A tryptophan marks one end of the binding site on this DUF4145 domain-containing protein from Pseudomonadota. The rest of the site runs across neighbouring helices and loops, mixing polar and hydrophobic side chains. All structures and binding effects described here are computed, and none has been measured.

Target sequence: MPLTTTGIAIQILSSLHTRKKFPNDCSVNDCKVVVNHLIRKFSEPLNRNGESAVMQSKEVLKNTASHTVRDHAVPVIVLLEQLLAWPEENLEIKSDNWKRVEEFLKKSLLIVEVTREEDRTLTKNGFQREMPEEWSNENNCLHLDPLARYKKSKIEIEV

Starting design, a 65-residue minibinder: QSESSEEEIAEARRHAVRNILELDLSDESDLELAQINLQHLGLLGMSAEELSEVVARAIRRNAER

Predicted complex (target, then binder):
């Protein structure tokens, strides 16, 4: 039987809970290995359900011969760090909490096809594993904008 | 904040066990995931006997592939 978005969310919650409850026995690195894998795996049932969000850069649309990269608009490590930072009460193994994990991932997993050159530009700008500082600034127009890395890098996305 | 129910804990364990059973233990990454997930189940209260049974089931499942 294929994994579901709910089943993956339950497993993510369980791993995060175990890390919080047993900080001396469950390493943060082992928790990150499991949760990183599960966040990436979440796309499979999301695609099967027809709930995937996939966008493309304008350069991808113009240039069919270009090699493309499927990029997470918000890097998976950023999503993982957000989940690790959730308060302990939101990480108890309860149905409301795993529904919250599921909905967080449904909203946050956005795939953008970019050219290989655009992907290298993101890395050169320091955005391979992080959002720009503006993304965390409540007073900035890019605050929590999932496309912030592309906008800072002058990569135009077809919307 | 209220405690997790026995039913919610059991549900979480069933999903974790199911995920372990679906892993390809000949794949190095899947083996690492299985080992970590088994350790977490033990921390959450699964007995050594229960964990041994999950491992035995996973080995049988992989042999049938």
């Amino acid at each position: 039987m294929p994994l579901t978005t709910t089943g993956i969310a339950i497993q993510i919650l369980s791993s995060l809970h175990t890390r919080k409850k047993f900080p001396n026995d469950c390493s943060v690195n082992d928790c990150k290995v499991v949760v990183n894998h599960l966040i990436r795996k979440f796309s499979e049932p999301l695609n099967r359900n027809g709930e995937s969000a996939v966008m493309q850069s304008k350069e991808v649309l113009k240039n069919t011969a270009s090699h493309t990269v499927r990029d997470h608009a918000v890097p998976v490590i950023v999503l993982l760090e957000q989940l690790l930072a959730w308060p302990e009460e939101n990480l108890e193994i309860k149905s409301d909490n795993w529904k919250r994990v599921e909905e967080f991932l449904k909203k946050s997993l956005l795939i953008v096809e970019v050219t290989r050159e655009e992907d290298r530009t993101l890395t050169k700008n320091g955005f391979q594993r992080e959002m720009p500082e503006e993304w965390s600034n409540e007073n900035n127009c890019l605050h929590l904008d999932p496309l912030a890395r592309y906008k800072k890098s002058k990569i135009e996305i077809e919307v | 904040q209220s405690e997790s129910s026995e039913e919610e804990i059991a549900e979480a364990r069933r999903h974790a066990v199911r995920n372990i059973l679906e892993l390809d233990l000949s794949d190095e990454s899947d083996l690492e995931l299985a080992q970590i997930n088994l350790q977490h189940l033990g921390l959450l209260g699964m007995s050594a006997e229960e964990l041994s049974e999950v491992v035995a089931r996973a080995i049988r499942r992989n042999a049938e592939r």

The binder's first helix lies against the target's G7, I10, Q11 and W98. Its second helix covers the target's T18, F22, D25 and the stretch from D30 to H37. Each step changes the binder and is compared with the best design so far.

## Step 1: Q39K+H40Q

With Q39K+H40Q, the binder is predicted to bind better than the starting design. Both positions are in helix 2. K39 keeps the glutamine's hydrogen bond to the backbone of target D25 and adds packing against that acidic residue. Q40 gives up the histidine's contact with target C26, stays against T18 and hydrogen-bonds to S15, whose hydroxyl is a natural partner for an amide. Either edit could account for the gain, and both are carried forward.

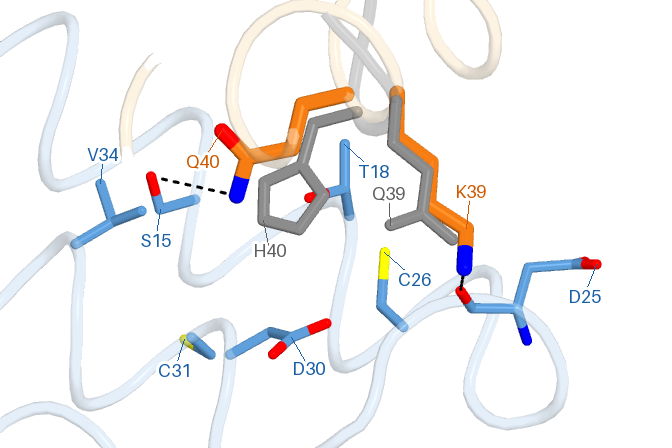
Q39K+H40Q near target S15, T18, D25 and D30, with old side chains in gray, new ones in orange and target residues in blue. Each close-up shows one of several predicted models, with close polar atoms joined by dashes; the text goes by what most predictions agree on, which may be fewer bonds.

## Step 2: E22K+L33F

E22K+L33F underperforms in silico by a wide margin. In helix 1, E22 only grazes target M1, whereas K22 hydrogen-bonds to its backbone and lies against P2 and L3. In helix 2, L33 rests on target V33, V34 and H37, and the phenylalanine trades V33 for L38. The ring may be too bulky here, though the lysine's share is unknown.

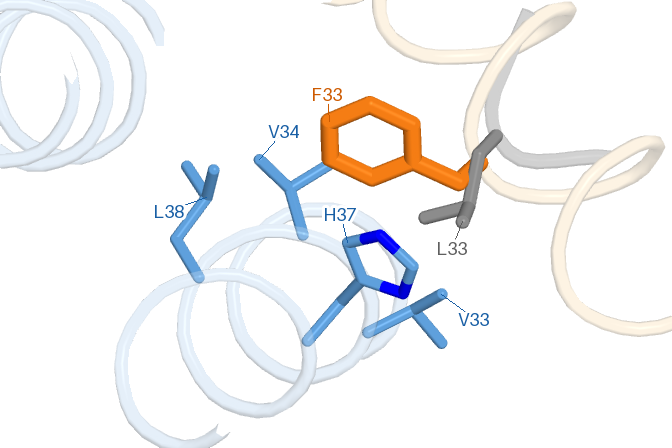
L33F with target V33, V34, H37 and L38.

## Step 3: A12G+N37R

The A12G+N37R variant is predicted to bind worse. Glycine in helix 1 loses the alanine's packing on target I93 and its backbone hydrogen bond to Q11. R37 reaches further than the asparagine, bonding to target Q11 and resting on V34, but binder E8 and E11 lose contacts around the target's tryptophan. Glycine tends to destabilize helices, which may explain that loosening.

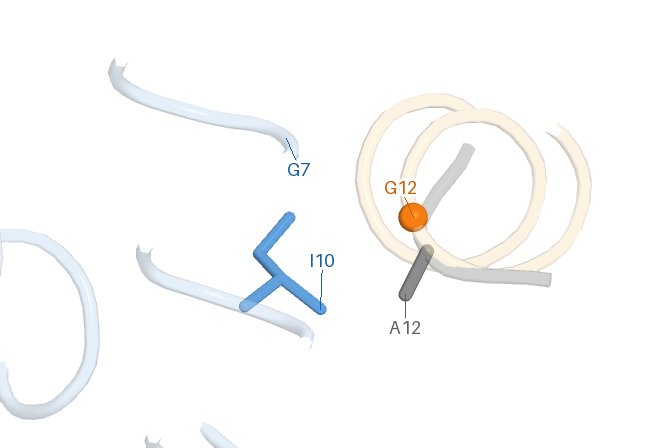
A12G near target G7 and I10, with the old binder laid onto the new pose.

## Step 4: H15T+Q40L

H15T+Q40L underperforms the best design so far in silico. The shorter T15 in helix 1 still meets target G7 and I10 but no longer reaches Q11. L40 covers target S15 and T18 as the glutamine does, yet its hydrocarbon side chain cannot hydrogen-bond to S15. Either loss could matter.

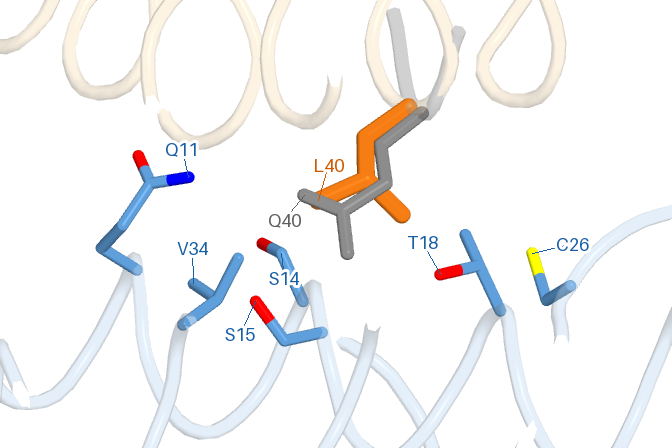
Q40L with target Q11, S14, S15 and T18.

## Step 5: E22D+L44Q

Predicted binding is essentially unchanged by E22D+L44Q, and the edits are not kept. Position 22 stays at the fringe of the interface. In helix 2, L44 packs against target T18 and I93, while Q44 instead hydrogen-bonds to S14 and T18. Polar bonds apparently can stand in for hydrophobic packing at this spot.

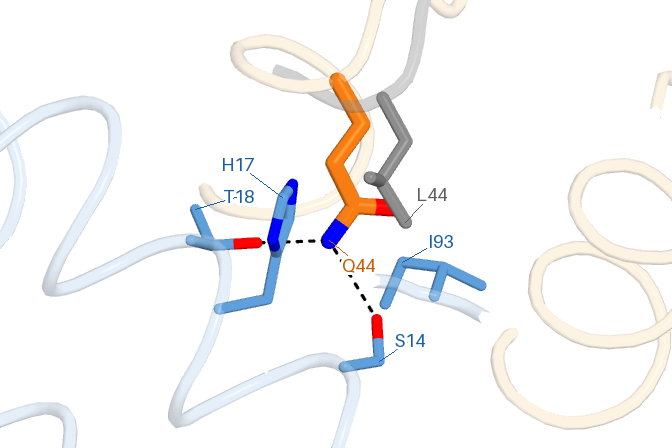
L44Q with target S14, H17, T18 and I93.

## Step 6: R18E+K39Q

R18E+K39Q is predicted to bind worse. R18 in helix 1 lies against target M1 and hydrogen-bonds to the backbone of P2, while the glutamate finds no lasting partner. Returning position 39 to glutamine preserves the bond to target D25 but loses the packing. Both edits remove a positive charge, which at 39 plausibly suits the nearby target aspartates.

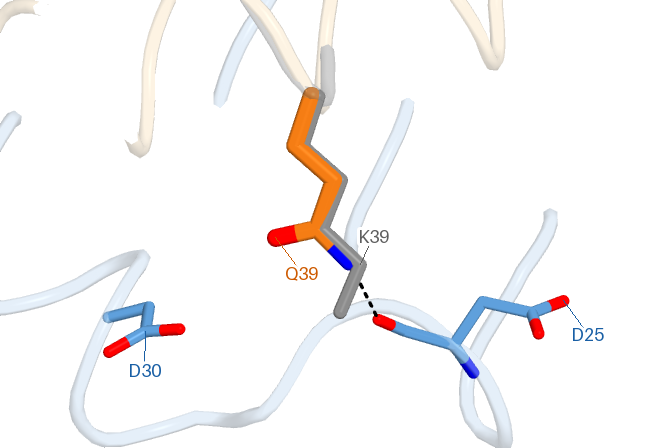
K39Q with target D25 and D30.

## Step 7: L33H+L43Y

L33H+L43Y brings a large drop in predicted binding. H33 hydrogen-bonds to target H37 and, like the phenylalanine, exchanges V33 for L38. Further along helix 2, Y43 keeps the leucine's contacts with target F22 and D25, swaps T18 for C26 and adds a hydrogen bond to D25. Meanwhile binder A12 and H15 lose their contacts with target Q11, so the rings may be shifting how the binder sits.

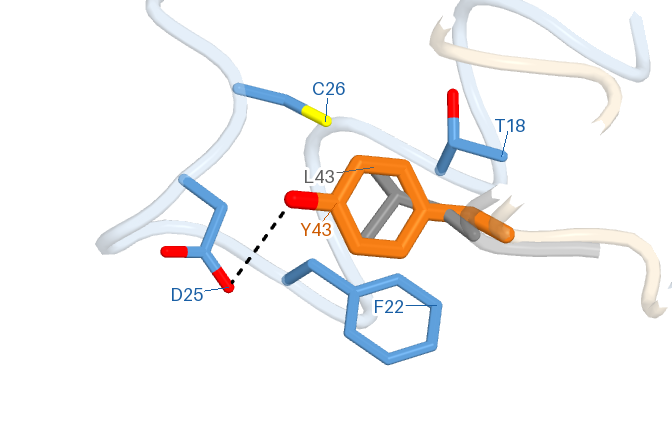
L43Y with target T18, F22, D25 and C26.

## Step 8: I36L+Q40L

In silico, I36L+Q40L underperforms. L36 in helix 2 touches target D30, V33 and V34, just as the isoleucine does. L40 lies against target S14 and T18 and again lacks the hydrogen bond to S15. That loss is shared with step 4 and points to the value of glutamine at 40, although neither step tests it alone.

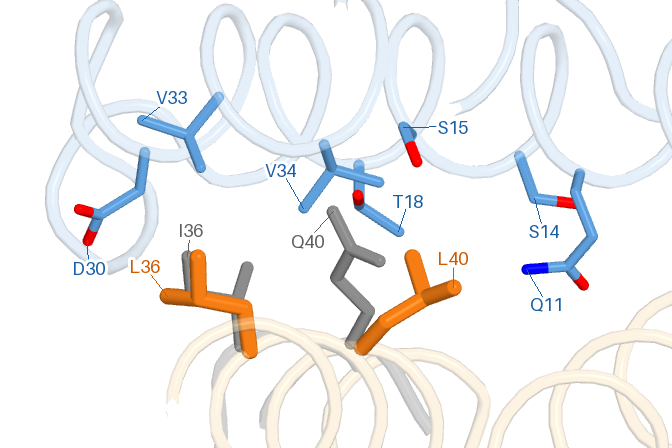
I36L+Q40L with target S15, T18, D30, V33 and V34.

## Step 9: E8H+E11S

The binder carrying E8H+E11S is predicted to bind far worse. Both helix 1 glutamates lie against target W98, and E8 also packs against K94 and hydrogen-bonds to the backbone of S95. H8 keeps the packing and adds target I93, but loses that bond. S11 is too short to do more than brush the tryptophan. Long acidic side chains probably fit here because they can cover the ring while offering negative charge near the target's lysine.

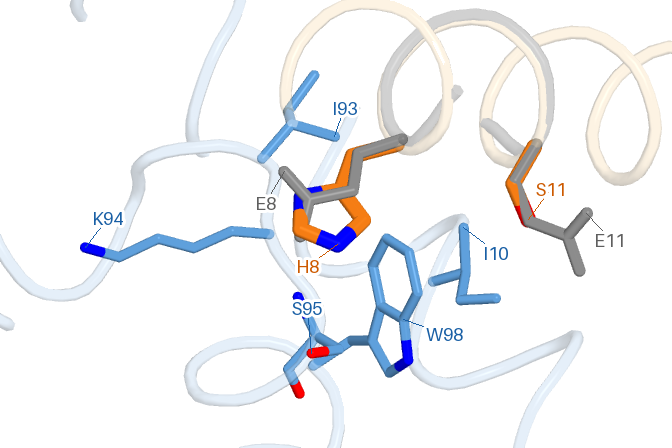
E8H+E11S with target I93, K94, S95 and W98.

## Step 10: H15F+E22W

H15F+E22W underperforms heavily in silico. F15 retains target G7 and I10 but, like the threonine, loses Q11, which may prefer the polar histidine. W22 spreads over target M1, P2 and L3, where the glutamate makes almost no contact. Covering this probably flexible terminus does not rescue the variant.

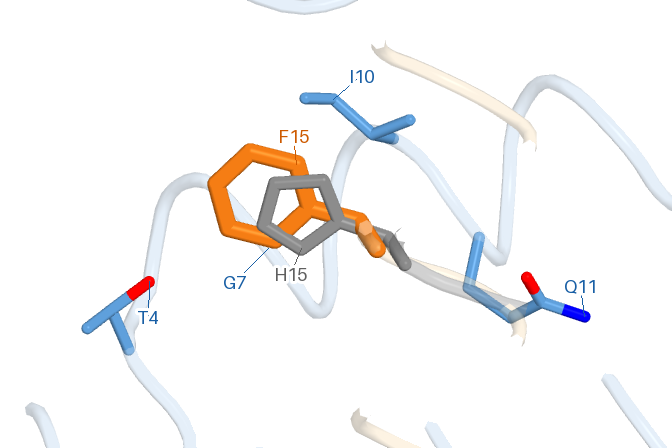
H15F with target T4, G7, I10 and Q11.

## Step 11: E32Q+L33W

E32Q+L33W is also predicted to bind much worse. Q32 removes a negative charge from beside target D30, which should be harmless or helpful, and makes no stable contact. W33 repeats the pattern of the other rings, leaving target V33 for L38, while binder A12 and H15 come away from target Q11. Bulk at 33 is the likelier cause.

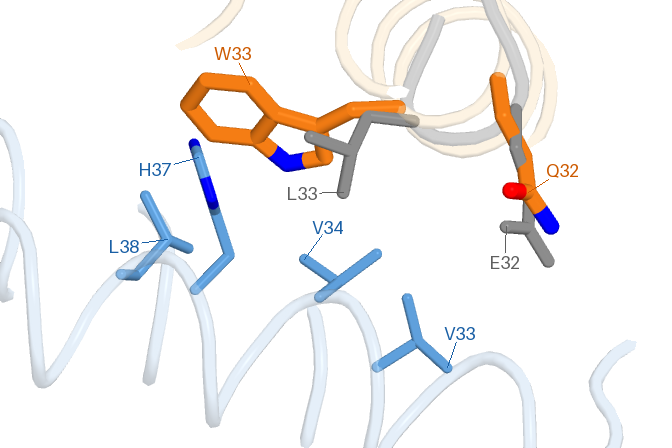
E32Q+L33W with target V33, V34, H37 and L38.

## Step 12: S4N+R18K

With S4N+R18K, the design is predicted to bind worse. S4, in the binder's opening loop, nestles against target I93 and hydrogen-bonds to its backbone, and the larger asparagine does neither. K18 only skims target M1 and P2, losing the arginine's backbone bond. Contact thins at both positions, so the cost cannot be assigned here.

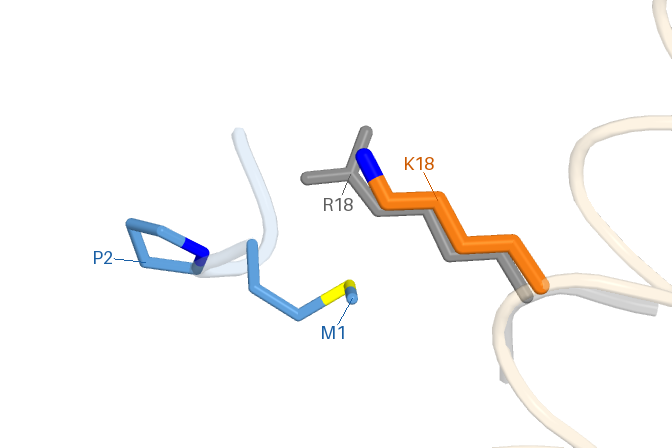
R18K with target M1 and P2.

## Step 13: A12L+R61Q

A12L+R61Q underperforms in silico. L12 keeps the alanine's contacts and extends to target I10 and S14, while binder L44 loses target I93. Position 61, in helix 3, has no stable contact with either side chain. The contacts do not clearly explain the result, though the leucine may crowd the space around target I93.

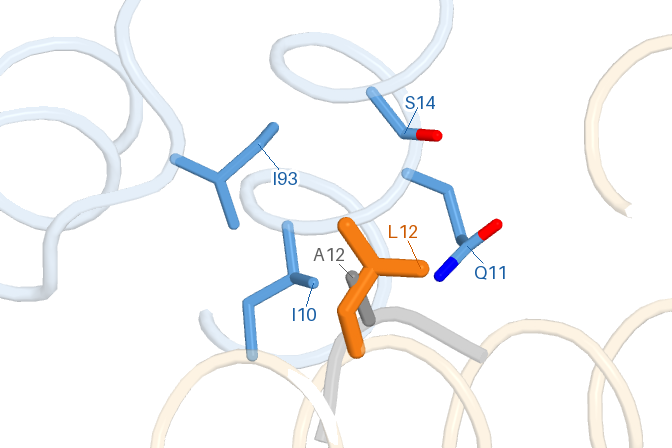
A12L with target I10, Q11, S14 and I93.

## Step 14: L33Y+L43E

L33Y+L43E is predicted to bind far worse, and no reliable bound arrangement emerges, so its contacts are unknown. It replaces the leucine against target V33, V34 and H37 with another ring. It also puts an acid where L43 meets target T18, F22 and D25, which could repel the aspartate.

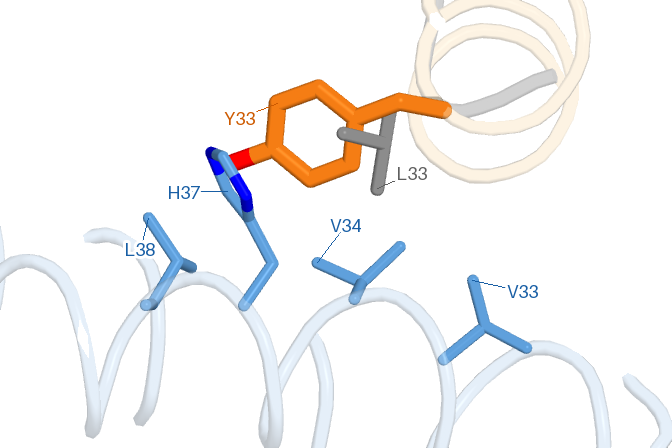
L33Y near target V33, V34, H37 and L38, with the variant laid onto the earlier design's pose.

## Step 15: R18K+L44E

R18K+L44E performs on a par with the best design so far in silico and is not kept. K18 touches target M1 but lacks the bond to P2. E44 gives up target I93, stays against T18 and hydrogen-bonds to H17 and T18, again suggesting that polar residues fit at 44. Since R18K appears here without a net penalty, S4N becomes the stronger suspect in step 12, unless E44 is compensating.

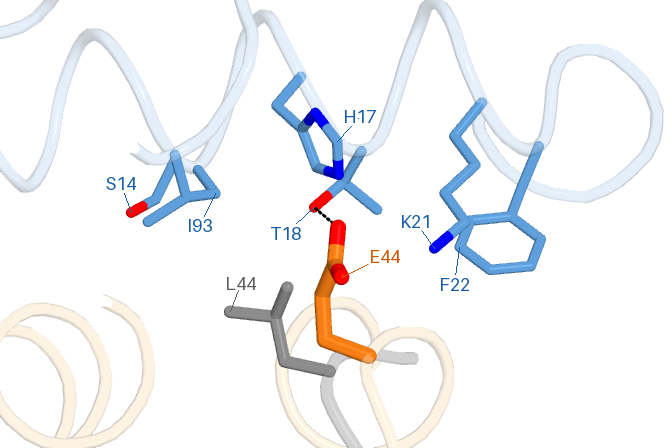
L44E with target S14, H17, T18 and I93.

## Step 16: L33V+N37Q

L33V+N37Q outperforms the best design so far in silico. The smaller valine touches only target H37. Q37, longer than the asparagine that barely reaches target V34, rests on that residue and hydrogen-bonds to Q11. Binder H15 and N19 also gain contacts with target Q11, although A12 loses its own. Less bulk at 33 may let the binder settle, but the effects cannot be separated, and a bond from 37 to target Q11 also appears in variants that fare worse. Both edits are carried forward.

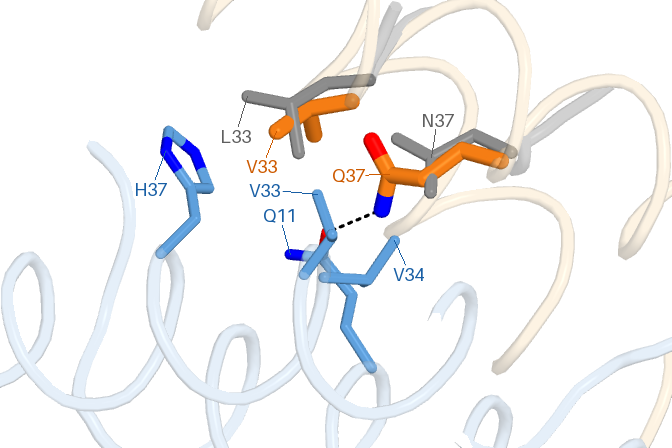
L33V+N37Q with target Q11, V33, V34 and H37.

## Step 17: L23M+K39R

L23M+K39R makes no appreciable difference to predicted binding and is not kept. M23, in a binder loop, leans on target H37, which the leucine only grazes. K39 now forms a salt bridge with target D30, and arginine preserves it while losing the bond to the D25 backbone. Either positive side chain seems acceptable.

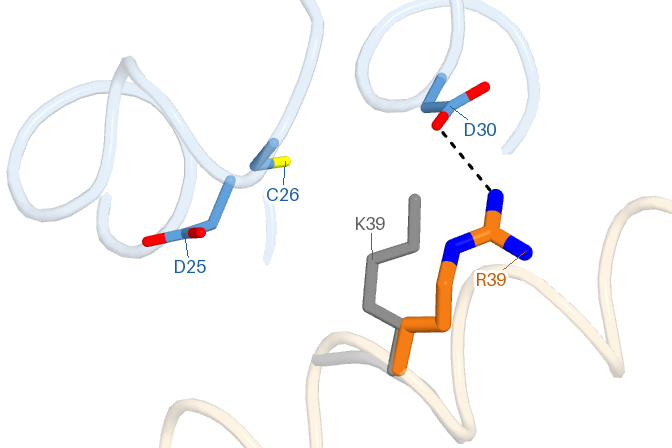
K39R with target D25, C26 and D30.

## The resulting design

The best design overall comes from step 16 and carries L33V+N37Q+Q39K+H40Q. It is predicted to bind far better than the start, with a confidently modelled interface.

Final sequence: QSESSEEEIAEARRHAVRNILELDLSDESDLEVAQIQLKQLGLLGMSAEELSEVVARAIRRNAER

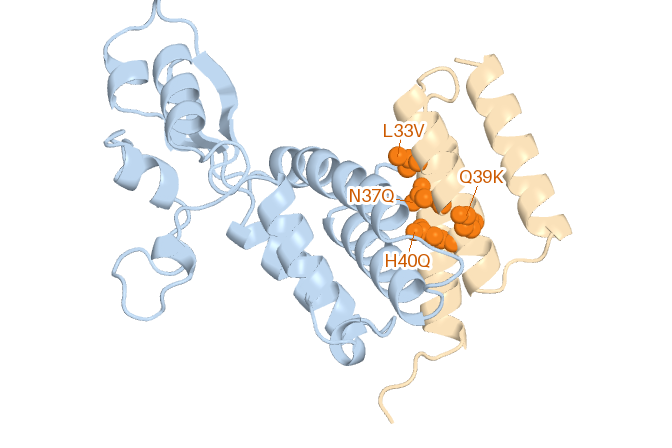
The final complex, with the target in pale blue, the binder in pale orange and side chains that differ from the start as orange spheres.

## What this target wants

Because the edits come in pairs, preferences at single positions are inferences. At the tryptophan end, the predictions favor a small hydrogen-bonding residue at binder position 4 for the backbone of target I93, and glutamates at 8 and 11 against target W98, with E8 forming a salt bridge to K94. Alanine is preferred at 12 and histidine at 15, beside target Q11, with a basic residue at 18 near the target's N-terminus.

Along helix 2, they favor a compact aliphatic residue at 33 against target H37, and hydrophobic packing from I36 on target V33 and V34 and from L43 on target F22. Glutamines at 37 and 40 supply hydrogen bonds to target Q11 and S15, and a positive charge at 39 pairs with target D30. Position 44 tolerates leucine, glutamine or glutamate.

The predictions argue most consistently against a ring at binder position 33. They also discourage replacing the glutamates at 8 and 11 together, glycine or leucine at 12, leucine at 40, and tyrosine or glutamate at 43. Added contact alone is a poor guide, since several larger side chains touch more of the target in designs predicted to bind worse.